# Designing a small binder against an IS200-like transposase domain

The target is a bacterial transposase IS200-like domain-containing protein.

Target sequence: MNMPRRTLDSDTYYHVYNRGYNKQTLFYKNHDYERFLNKLIDLKPAYKSLSIKCFCVLPNHFHLLLIDIASENHPGMTISKFMNRLQVAYARYFSERYGSKLNPGLKSPVFEGRFKAKEVLDEAYLSQLVNYIEGNAVKHEIVSDIKHWPYTSWEPGKTFSLEKDFFADFD

Starting binder: MEEDFDEETREYLRALRRVFPFNPALAAKYAQIYKNLPPEERARAREQLRELLEIAREFDEEDEEDFR

In silico complex, binder last:
């Protein structure tokens, strides 16, 4: 692969998302969601400057809001390395569990290419995006109430966030 | 009240309702904030919401049904 490494700036919020290859389901069972989210948590100690602001994991796609909080304003590889390790790990798990024992010579990617990353510079947009991400299972009518979707960062008190002032503007 | 909104703000509110179908009060709150923004900031808000809607459409159930 001759593509340049993607740098995602430190101290900048990114909306990161991807979906299953050819819109395939990525998460069939509760254990699949848990495997993805547990890997996300397990990787965090290796990426101490990374903050996961919010997330929602859905049957065929996921959304994350990430920021790499660094002491220097330097183009960083933290987000790209984290996301690559997360996706590779989940893709390996997915292939082992659901891979083509029925089609052993046929292999397809698990994800639809590289993860997408959109820079978020505006506080008002960031606020709208957080509500979009955390409400995504209700938006897609998977559940009728945000409280009934376990695979999201939404919760009373929002103790997962490292930047409290960000959420105070919603109230 | 949303019945006091001009057409530009009503269009913005309709887009917000597609992003936040689960929280109409929040959509209305964002539309009120939008109404009070200077024109340059309103234009930026429209562009950002348009980009969010494009991302959301990648995952809409209608796109999956039309995939056939």
């Amino acid at each position: 692969m001759n593509m340049p490494r993607r740098t995602l700036d430190s101290d900048t919020y990114y909306h990161v998302y991807n979906r299953g290859y050819n819109k395939q389901t990525l998460f069939y069972k509760n254990h699949d969601y848990e495997r993805f989210l547990n890997k996300l948590i397990d990787l965090k100690p290796a990426y101490k400057s990374l903050s996961i602001k919010c997330f929602c994991v859905l049957p065929n796609h996921f959304h994350l809001l990430l920021i790499d909080i660094a002491s220097e304003n330097h183009p960083g590889m933290t987000i790209s390395k984290f996301m690559n390790r997360l996706q590779v790990a989940y893709a390996r798990y997915f292939s082992e569990r659901y891979g083509s024992k029925l089609n052993p010579g046929l292999k397809s990617p698990v994800f639809e290419g590289r993860f997408k990353a959109k820079e978020v510079l505006d506080e008002a947009y960031l606020s709208q995006l957080v509500n979009y991400i955390e409400g995504n299972a209700v938006k897609h009518e998977i559940v009728s109430d945000i409280k009934h979707w376990p695979y999201t960062s939404w919760e009373p008190g929002k103790t997962f966030s490292l930047e409290k002032d960000f959420f105070a503007d919603f109230d | 009240m949303e019945e006091d909104f001009d057409e530009e703000t009503r269009e913005y509110l309709r887009a917000l309702r597609r992003v936040f179908p689960f929280n109409p009060a929040l959509a209305a709150k964002y539309a009120q904030i939008y109404k009070n923004l200077p024109p340059e900031e309103r234009a930026r808000a429209r562009e950002q919401l348009r980009e969010l809607l494009e991302i959301a459409r990648e995952f809409d159930e209608e796109d999956e049904e039309d995939f056939r």

Every structure here is a computed model, and each verdict on an edit comes from predicted interface scores, not from affinities measured at the bench.

## Step 1: Q48N

We begin at binder position 48, on the third helix, where glutamine becomes asparagine. By the model, the edited design is more likely to bind than the starting one.

In the parent, Gln48 rests against Asp122 and Tyr125 of the target. Asn48 keeps its contact with Tyr125 and now forms a hydrogen bond to Asp122. Both side chains end in the same amide group, but asparagine is one carbon shorter. The likely reason for the gain is that the shorter chain places its amide better for Asp122. Q48N is carried forward, so the parent now has Asn48.

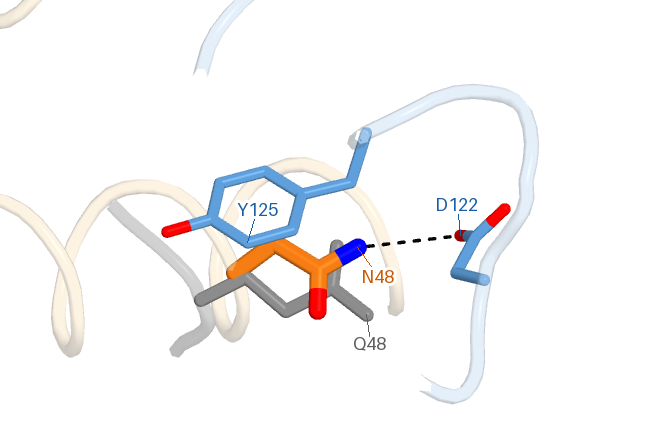
Close-up of Q48N with the old side chain in gray, the new one in orange, and target residues Asp122 and Tyr125 in blue. The close-ups each come from a single predicted structure, whose polar contacts are dashed; the text counts only contacts that most of the models share.

## Step 2: A56L

Now a small residue on the same helix: Ala56 becomes leucine. Computed binding goes down, and by a large margin.

Ala56 sits against Tyr132 of the target. Leu56 loses that contact and touches target Lys139 instead. The disturbance spreads to the binder's Phe22, which gives up Gly135 and Lys139 and picks up Glu141. A plausible reading is that leucine is too bulky for a place where alanine fits closely. The parent keeps Ala56.

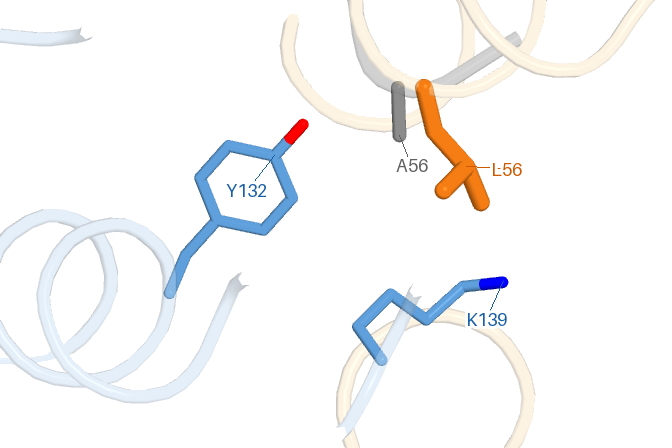
Close-up of A56L, with target residues Tyr132 and Lys139.

## Step 3: Y12F

On the first helix, Tyr12 becomes phenylalanine, an edit that removes one hydroxyl group and leaves the ring. The result is a poorer predicted binder.

Tyr12 makes a hydrogen bond to target Gln128. Phe12 cannot make it through its side chain, and the model shows no lasting contact with the target in its place. The ring alone does not seem to hold this position, so the lost hydrogen bond is the likely cost. The parent stays as it was, with Tyr12.

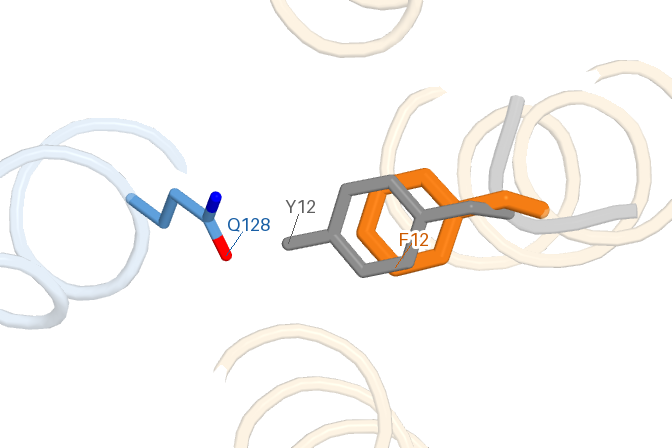
Close-up of Y12F, with target residue Gln128.

## Step 4: I55T

Back on the third helix, Ile55 becomes threonine, which is smaller and carries a hydroxyl. The edit is expected to hurt badly.

Ile55 lies against His15 and Tyr17, both on strands of the target. Thr55 still touches Tyr17 and gains a hydrogen bond to Lys118, but it no longer reaches His15. On paper that looks like a fair trade, yet the prediction says otherwise. Perhaps the greasy surface lost here is worth more than the polar contact gained. Ile55 remains in the parent.

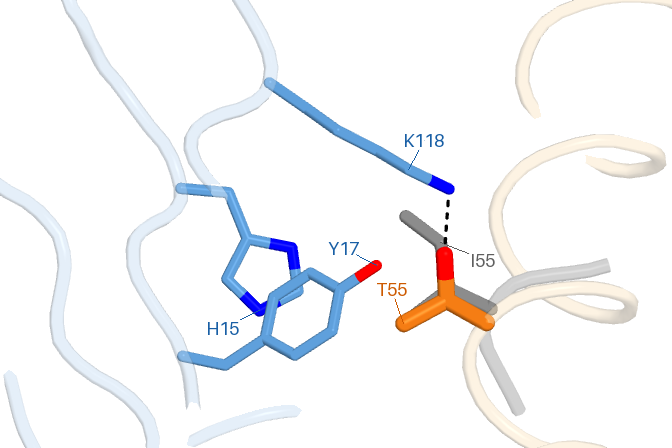
Close-up of I55T, with target residues His15, Tyr17 and Lys118.

## Step 5: L26P and E58K

Two edits arrive together: Leu26 on the second helix becomes proline, and Glu58 on the third becomes lysine. The pair scores far below the parent in the prediction.

In the parent, Leu26 touches target Asn131, while Glu58 has only slight contact with Tyr17 and Arg19. After the edits, neither new residue is placed reliably by the model, so there are no new contacts to interpret. Proline often disrupts helices, and lysine brings a positive charge near the target's Arg19. Either could contribute, but the test cannot separate them. Both edits are dropped.

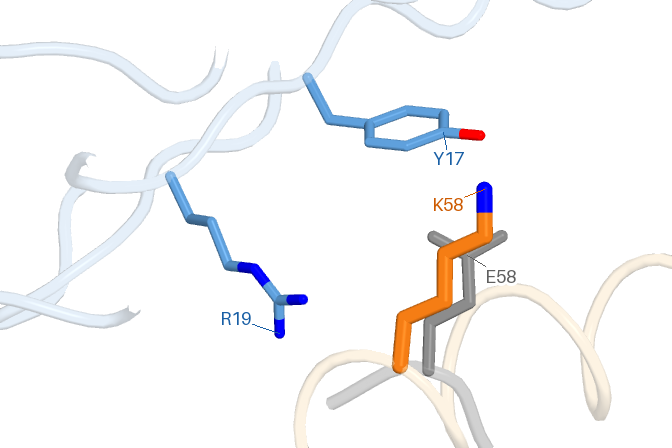
Close-up of E58K, with target residues Tyr17 and Arg19.

## Step 6: Y12Q

We return to position 12, this time replacing Tyr12 with glutamine. The edited design is less likely to bind, by the model.

The parent's Tyr12 has its hydrogen bond to target Gln128. Glutamine is polar and could in principle form one too, but Gln12 shows no steady contact with the target. Together with Y12F, this suggests that neither a ring without the hydroxyl nor a polar chain without the ring replaces tyrosine here. The parent still carries Tyr12.

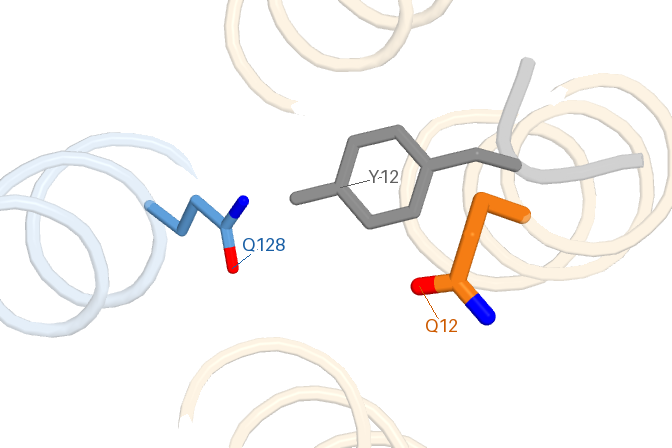
Close-up of Y12Q, with target residue Gln128.

## Step 7: R18K and F22H

Another pair: Arg18 on the first helix becomes lysine, and Phe22, in the loop that follows, becomes histidine. Together they make a better predicted binder.

Position 18 changes little. Both arginine and lysine are positively charged, and both only graze target Lys139. At position 22, Phe22 covers Gly135, Val138 and Lys139. His22 keeps the last two, drops Gly135, and adds contact with Glu141, including a hydrogen bond. Histidine is aromatic yet polar, which may suit this mixed surface. The visible changes are at position 22, but the edits are not tested apart, so neither gets sole credit. Both join Asn48 in the new parent.

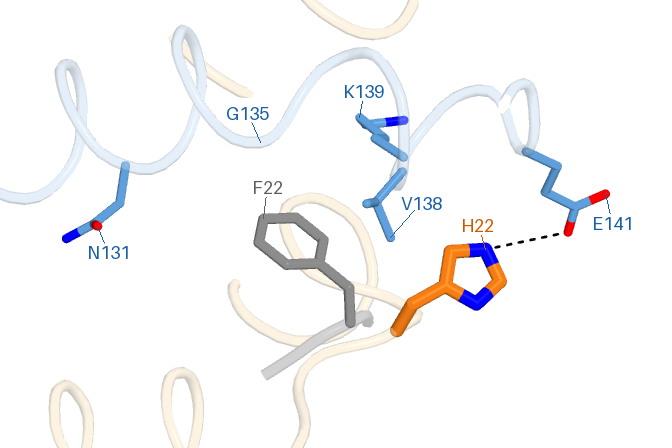
Close-up of F22H, with target residues Asn131, Gly135, Val138, Lys139 and Glu141.

## Step 8: F20Y

In the same loop, Phe20 becomes tyrosine, adding a hydroxyl to the ring. Computed binding is essentially unchanged.

Phe20 leans on Asn131 and Tyr132 of the target. Tyr20 keeps both contacts, and its side chain adds a hydrogen bond to the backbone of Gln128. An extra hydrogen bond need not bring a net gain, since polar groups also give up contact with water to make one. That may be why the prediction hardly moves. With no clear advantage, the edit is not adopted, and Phe20 stays.

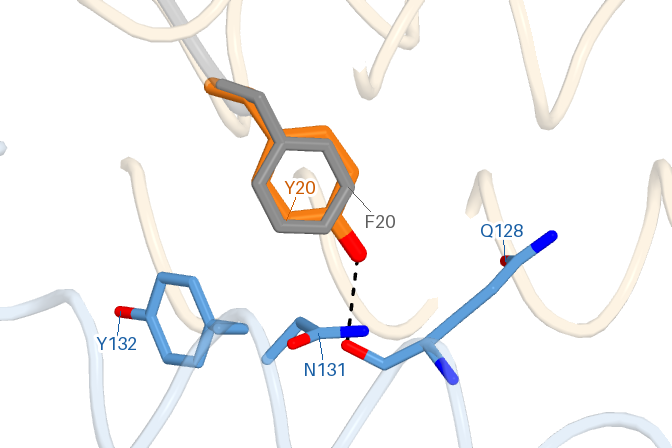
Close-up of F20Y, with target residues Gln128, Asn131 and Tyr132.

## Step 9: K18E and N48I

Two positions we have already met change together: Lys18 becomes glutamate and Asn48 becomes isoleucine. The combination scores below the parent in the prediction.

Glu18, like Lys18, makes only marginal contact with target Lys139, despite its opposite charge. At position 48, isoleucine still touches Tyr125 but cannot keep the side-chain hydrogen bond to Asp122. Elsewhere, Tyr12 loses its bond to Gln128 and Leu52 loses Tyr125, while Ala45 gains Tyr125. The loss of a polar partner for Asp122 is a reasonable suspect, though the pairing leaves the blame unsettled. The parent keeps Lys18 and Asn48.

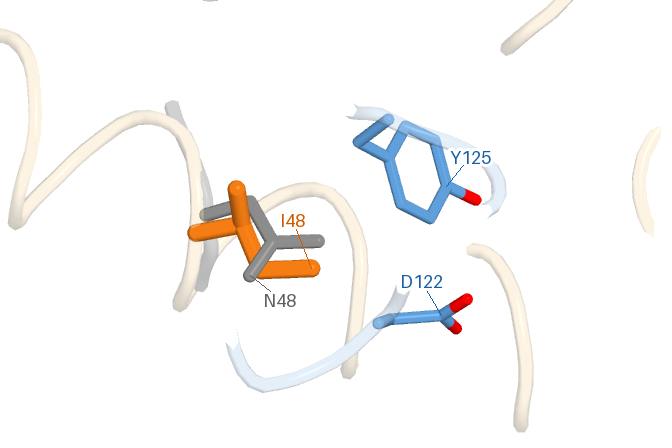
Close-up of N48I, with target residues Asp122 and Tyr125.

## Step 10: F59H

Near the end of the third helix, Phe59 becomes histidine. This edit is expected to hurt.

Phe59 touches four target residues: Tyr17, Arg19, His61 and His63. His59 keeps only His61, and the neighboring Glu58 loses its hydrogen bond to Tyr17. Histidine is smaller and more polar than phenylalanine, so it probably fills this broad contact less well. The parent holds on to Phe59.

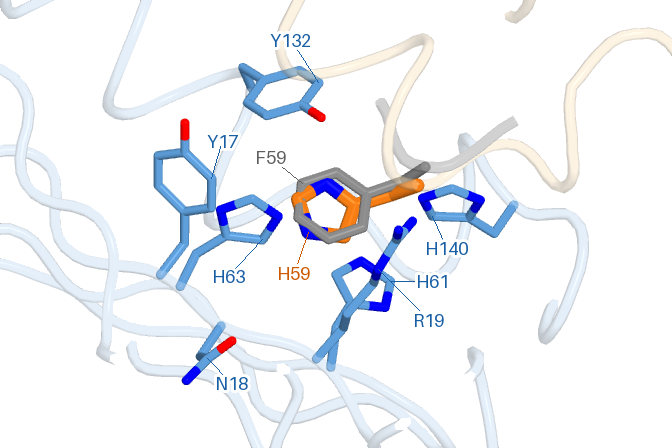
Close-up of F59H, with target residues including Tyr17, Arg19, His61 and His63.

## Step 11: Y30S

On the second helix, Tyr30 becomes serine, a far smaller side chain. By the model, the new design is more likely to bind.

Tyr30 is well connected: it hydrogen-bonds to Ser127, including that residue's backbone, and to Asn131, and it rests on Gln128. Ser30 merely brushes Gln128. Around it, Leu16 gains Gln128, Pro21 gains Val138 and His22 gains Asn131. Against that, Phe20 loses Tyr132, and His22 loses both Lys139 and its hydrogen bond to Glu141. This count does not clearly explain the improvement; perhaps removing the bulky ring lets the neighbors settle better. Y30S is carried forward, alongside Lys18, His22 and Asn48.

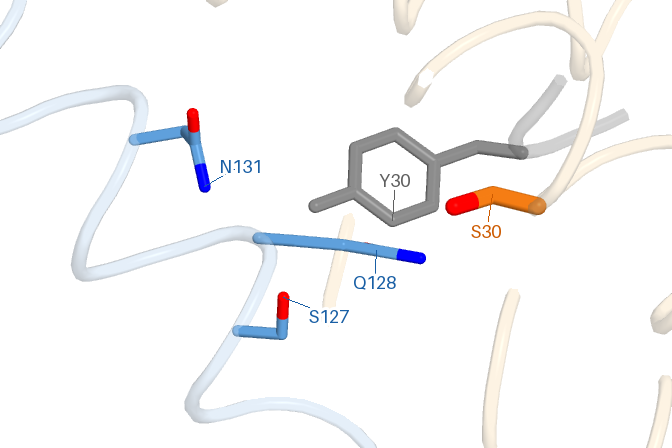
Close-up of Y30S, with target residues Ser127, Gln128 and Asn131.

## Step 12: A56S

Position 56 comes up again, with serine replacing Ala56. The two designs are level in predicted binding.

Ser56 keeps the contact with target Tyr132 and adds a hydrogen bond to Lys139. Serine is only slightly larger than alanine, so it is likely tolerated where leucine is not. The added bond brings no visible benefit in the prediction. The parent retains Ala56.

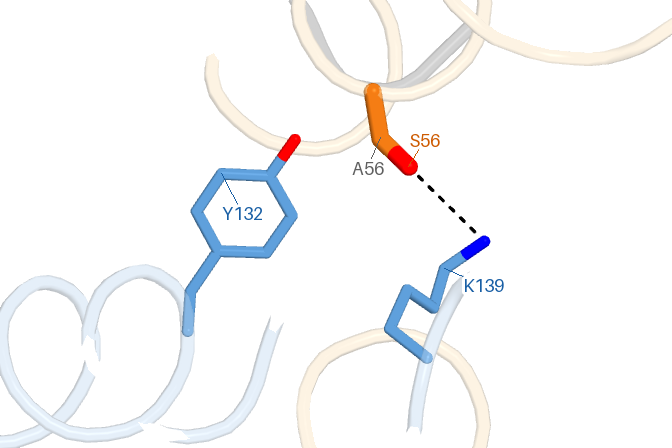
Close-up of A56S, with target residues Tyr132 and Lys139.

## Step 13: D60E

Asp60, on the third helix, becomes glutamate: same charge, one carbon longer. The model sees no real difference in binding.

Asp60 forms a salt bridge with target Lys139. Glu60 has only faint contact with that lysine, while nearby Glu58 gains contact with Tyr17. The salt bridge therefore appears to contribute little on balance, perhaps because charged groups pay a price for leaving water. Asp60 stays in the parent.

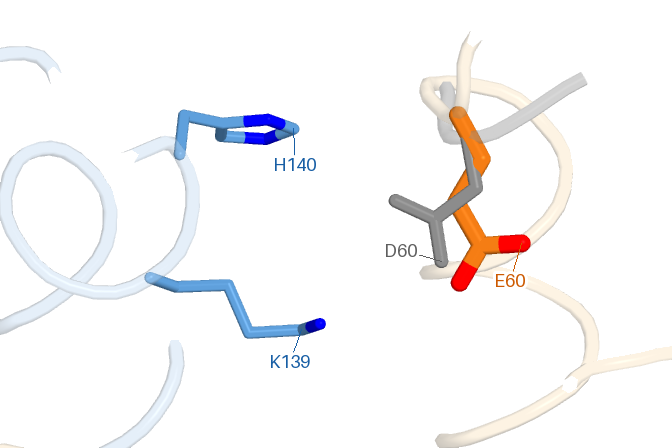
Close-up of D60E, with target residues Lys139 and His140.

## Step 14: L52A

In the middle of the third helix, Leu52 is cut back to alanine. Predicted binding falls sharply.

Leu52 touches Tyr125, Leu129 and Tyr132 of the target. The model does not place Ala52 reliably, so its contacts cannot be read. Still, alanine is much smaller and leaves less greasy surface to cover these three residues, which is the simplest explanation. Leu52 remains.

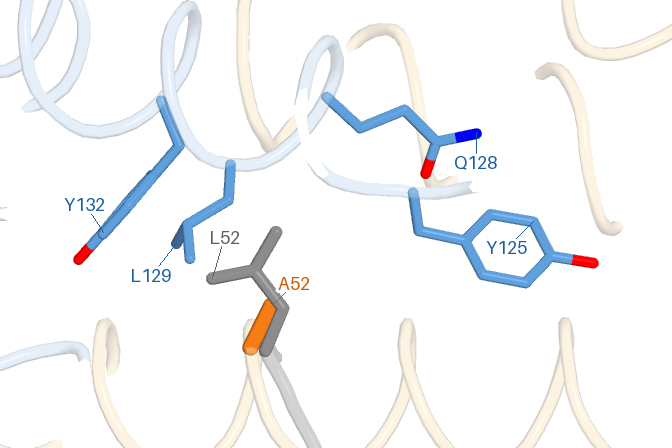
Close-up of L52A, with target residues Tyr125, Gln128, Leu129 and Tyr132.

## Step 15: Y12L and R44E

Two edits again: Tyr12 becomes leucine, and Arg44 on the third helix becomes glutamate. The double edit is a much poorer predicted binder.

Leu12 has no steady contact with the target, so the hydrogen bond to Gln128 is gone. Arg44 forms a salt bridge with target Asp122; Glu44 puts a second negative charge beside it. Repulsion there is a likely contributor, but the loss at position 12 comes with it, and the shares cannot be divided. The parent keeps Tyr12 and Arg44.

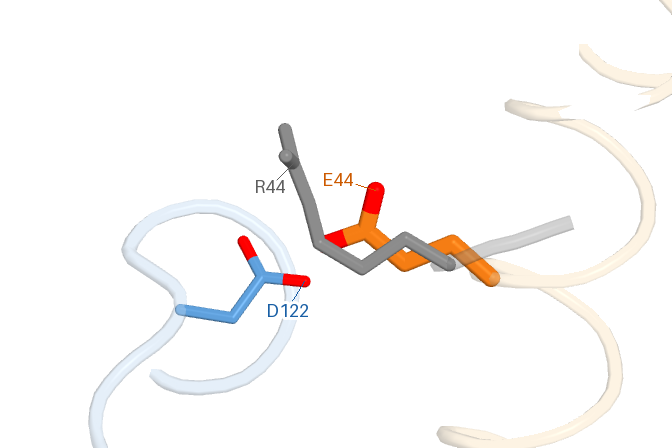
Close-up of R44E, with target residue Asp122.

## Step 16: I55V

At position 55, Ile55 now becomes valine, one carbon smaller but still greasy. Computed binding stays about where it was.

Val55 keeps His15 and Tyr17 and adds contact with Lys118, while Glu58 gains contact with Tyr17. Set beside I55T, this suggests that the position tolerates a small trim as long as the side chain stays nonpolar. The parent goes on with Ile55.

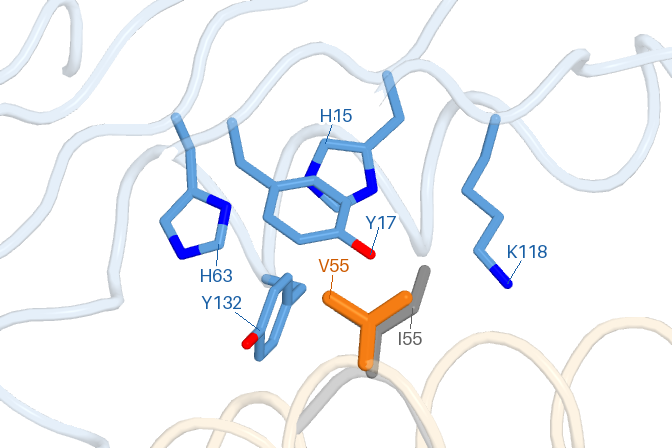
Close-up of I55V, with target residues including His15, Tyr17 and Lys118.

## Step 17: N23D and L52V

The next pair takes Asn23, in the loop, to aspartate, and Leu52 to valine. Together they score below the parent in the prediction.

Asn23 has a hydrogen bond to target Asn131; Asp23 has no steady contact. Val52 keeps Tyr125 and Tyr132 but loses Leu129, as might be expected of a shorter side chain. Glu58 gains contact with Tyr17, which does not rescue the design. Either edit could be responsible, or both. The parent is unchanged.

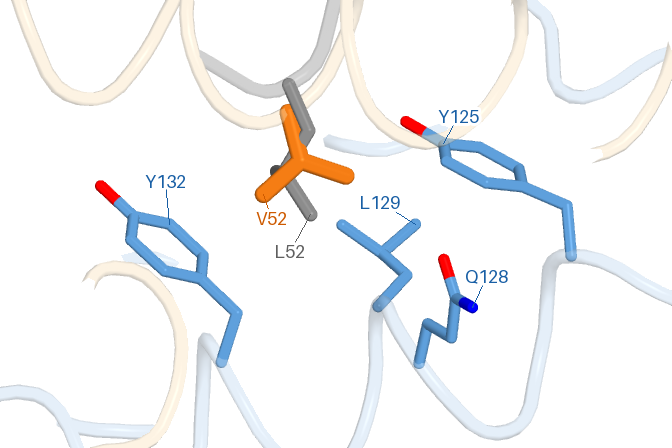
Close-up of L52V, with target residues Tyr125, Gln128, Leu129 and Tyr132.

## The design we end with

The best design is the parent from step 11, which carries R18K, F22H, Y30S and Q48N. It is predicted to bind far better than the starting design.

Final binder: MEEDFDEETREYLRALRKVFPHNPALAAKSAQIYKNLPPEERARARENLRELLEIAREFDEEDEEDFR

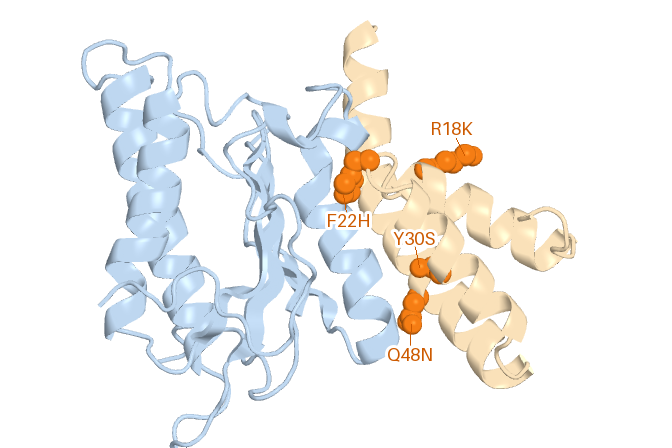
The whole final complex, with the target in pale blue, the binder in pale orange, and the side chains that differ from the start as orange spheres.

## What this target wants from a binder

The predictions favor a third helix with a nonpolar face. Position 52 wants leucine: alanine is far worse, and valine does worse in a pair. Position 55 wants a nonpolar, branched side chain, isoleucine or valine, against His15 and Tyr17; threonine is strongly disfavored. Phenylalanine at 59 covers the strand residues around His61 better than histidine does. Position 56 must stay small, alanine or serine, beside Tyr132.

Around Asp122, asparagine at 48 is favored over glutamine. Isoleucine there, and glutamate at 44, both appear in losing pairs, so keeping a polar residue at 48 and a positive one at 44 is sensible but not proven.

On the first helix, keep tyrosine at 12 for Gln128: phenylalanine and glutamine both do worse, and leucine fails in a pair. In the loop, position 20 accepts phenylalanine or tyrosine, and histidine at 22 belongs to a winning pair. On the second helix, serine at 30 beats a tyrosine with more contacts.

That last case carries a broader warning: do not design by counting bonds. Added hydrogen bonds at 20 and 56 bring no predicted gain, and weakening the salt bridge at 60 brings no predicted loss. What the predictions punish most clearly is bulk at 56, polarity at 55 and lost nonpolar surface at 52.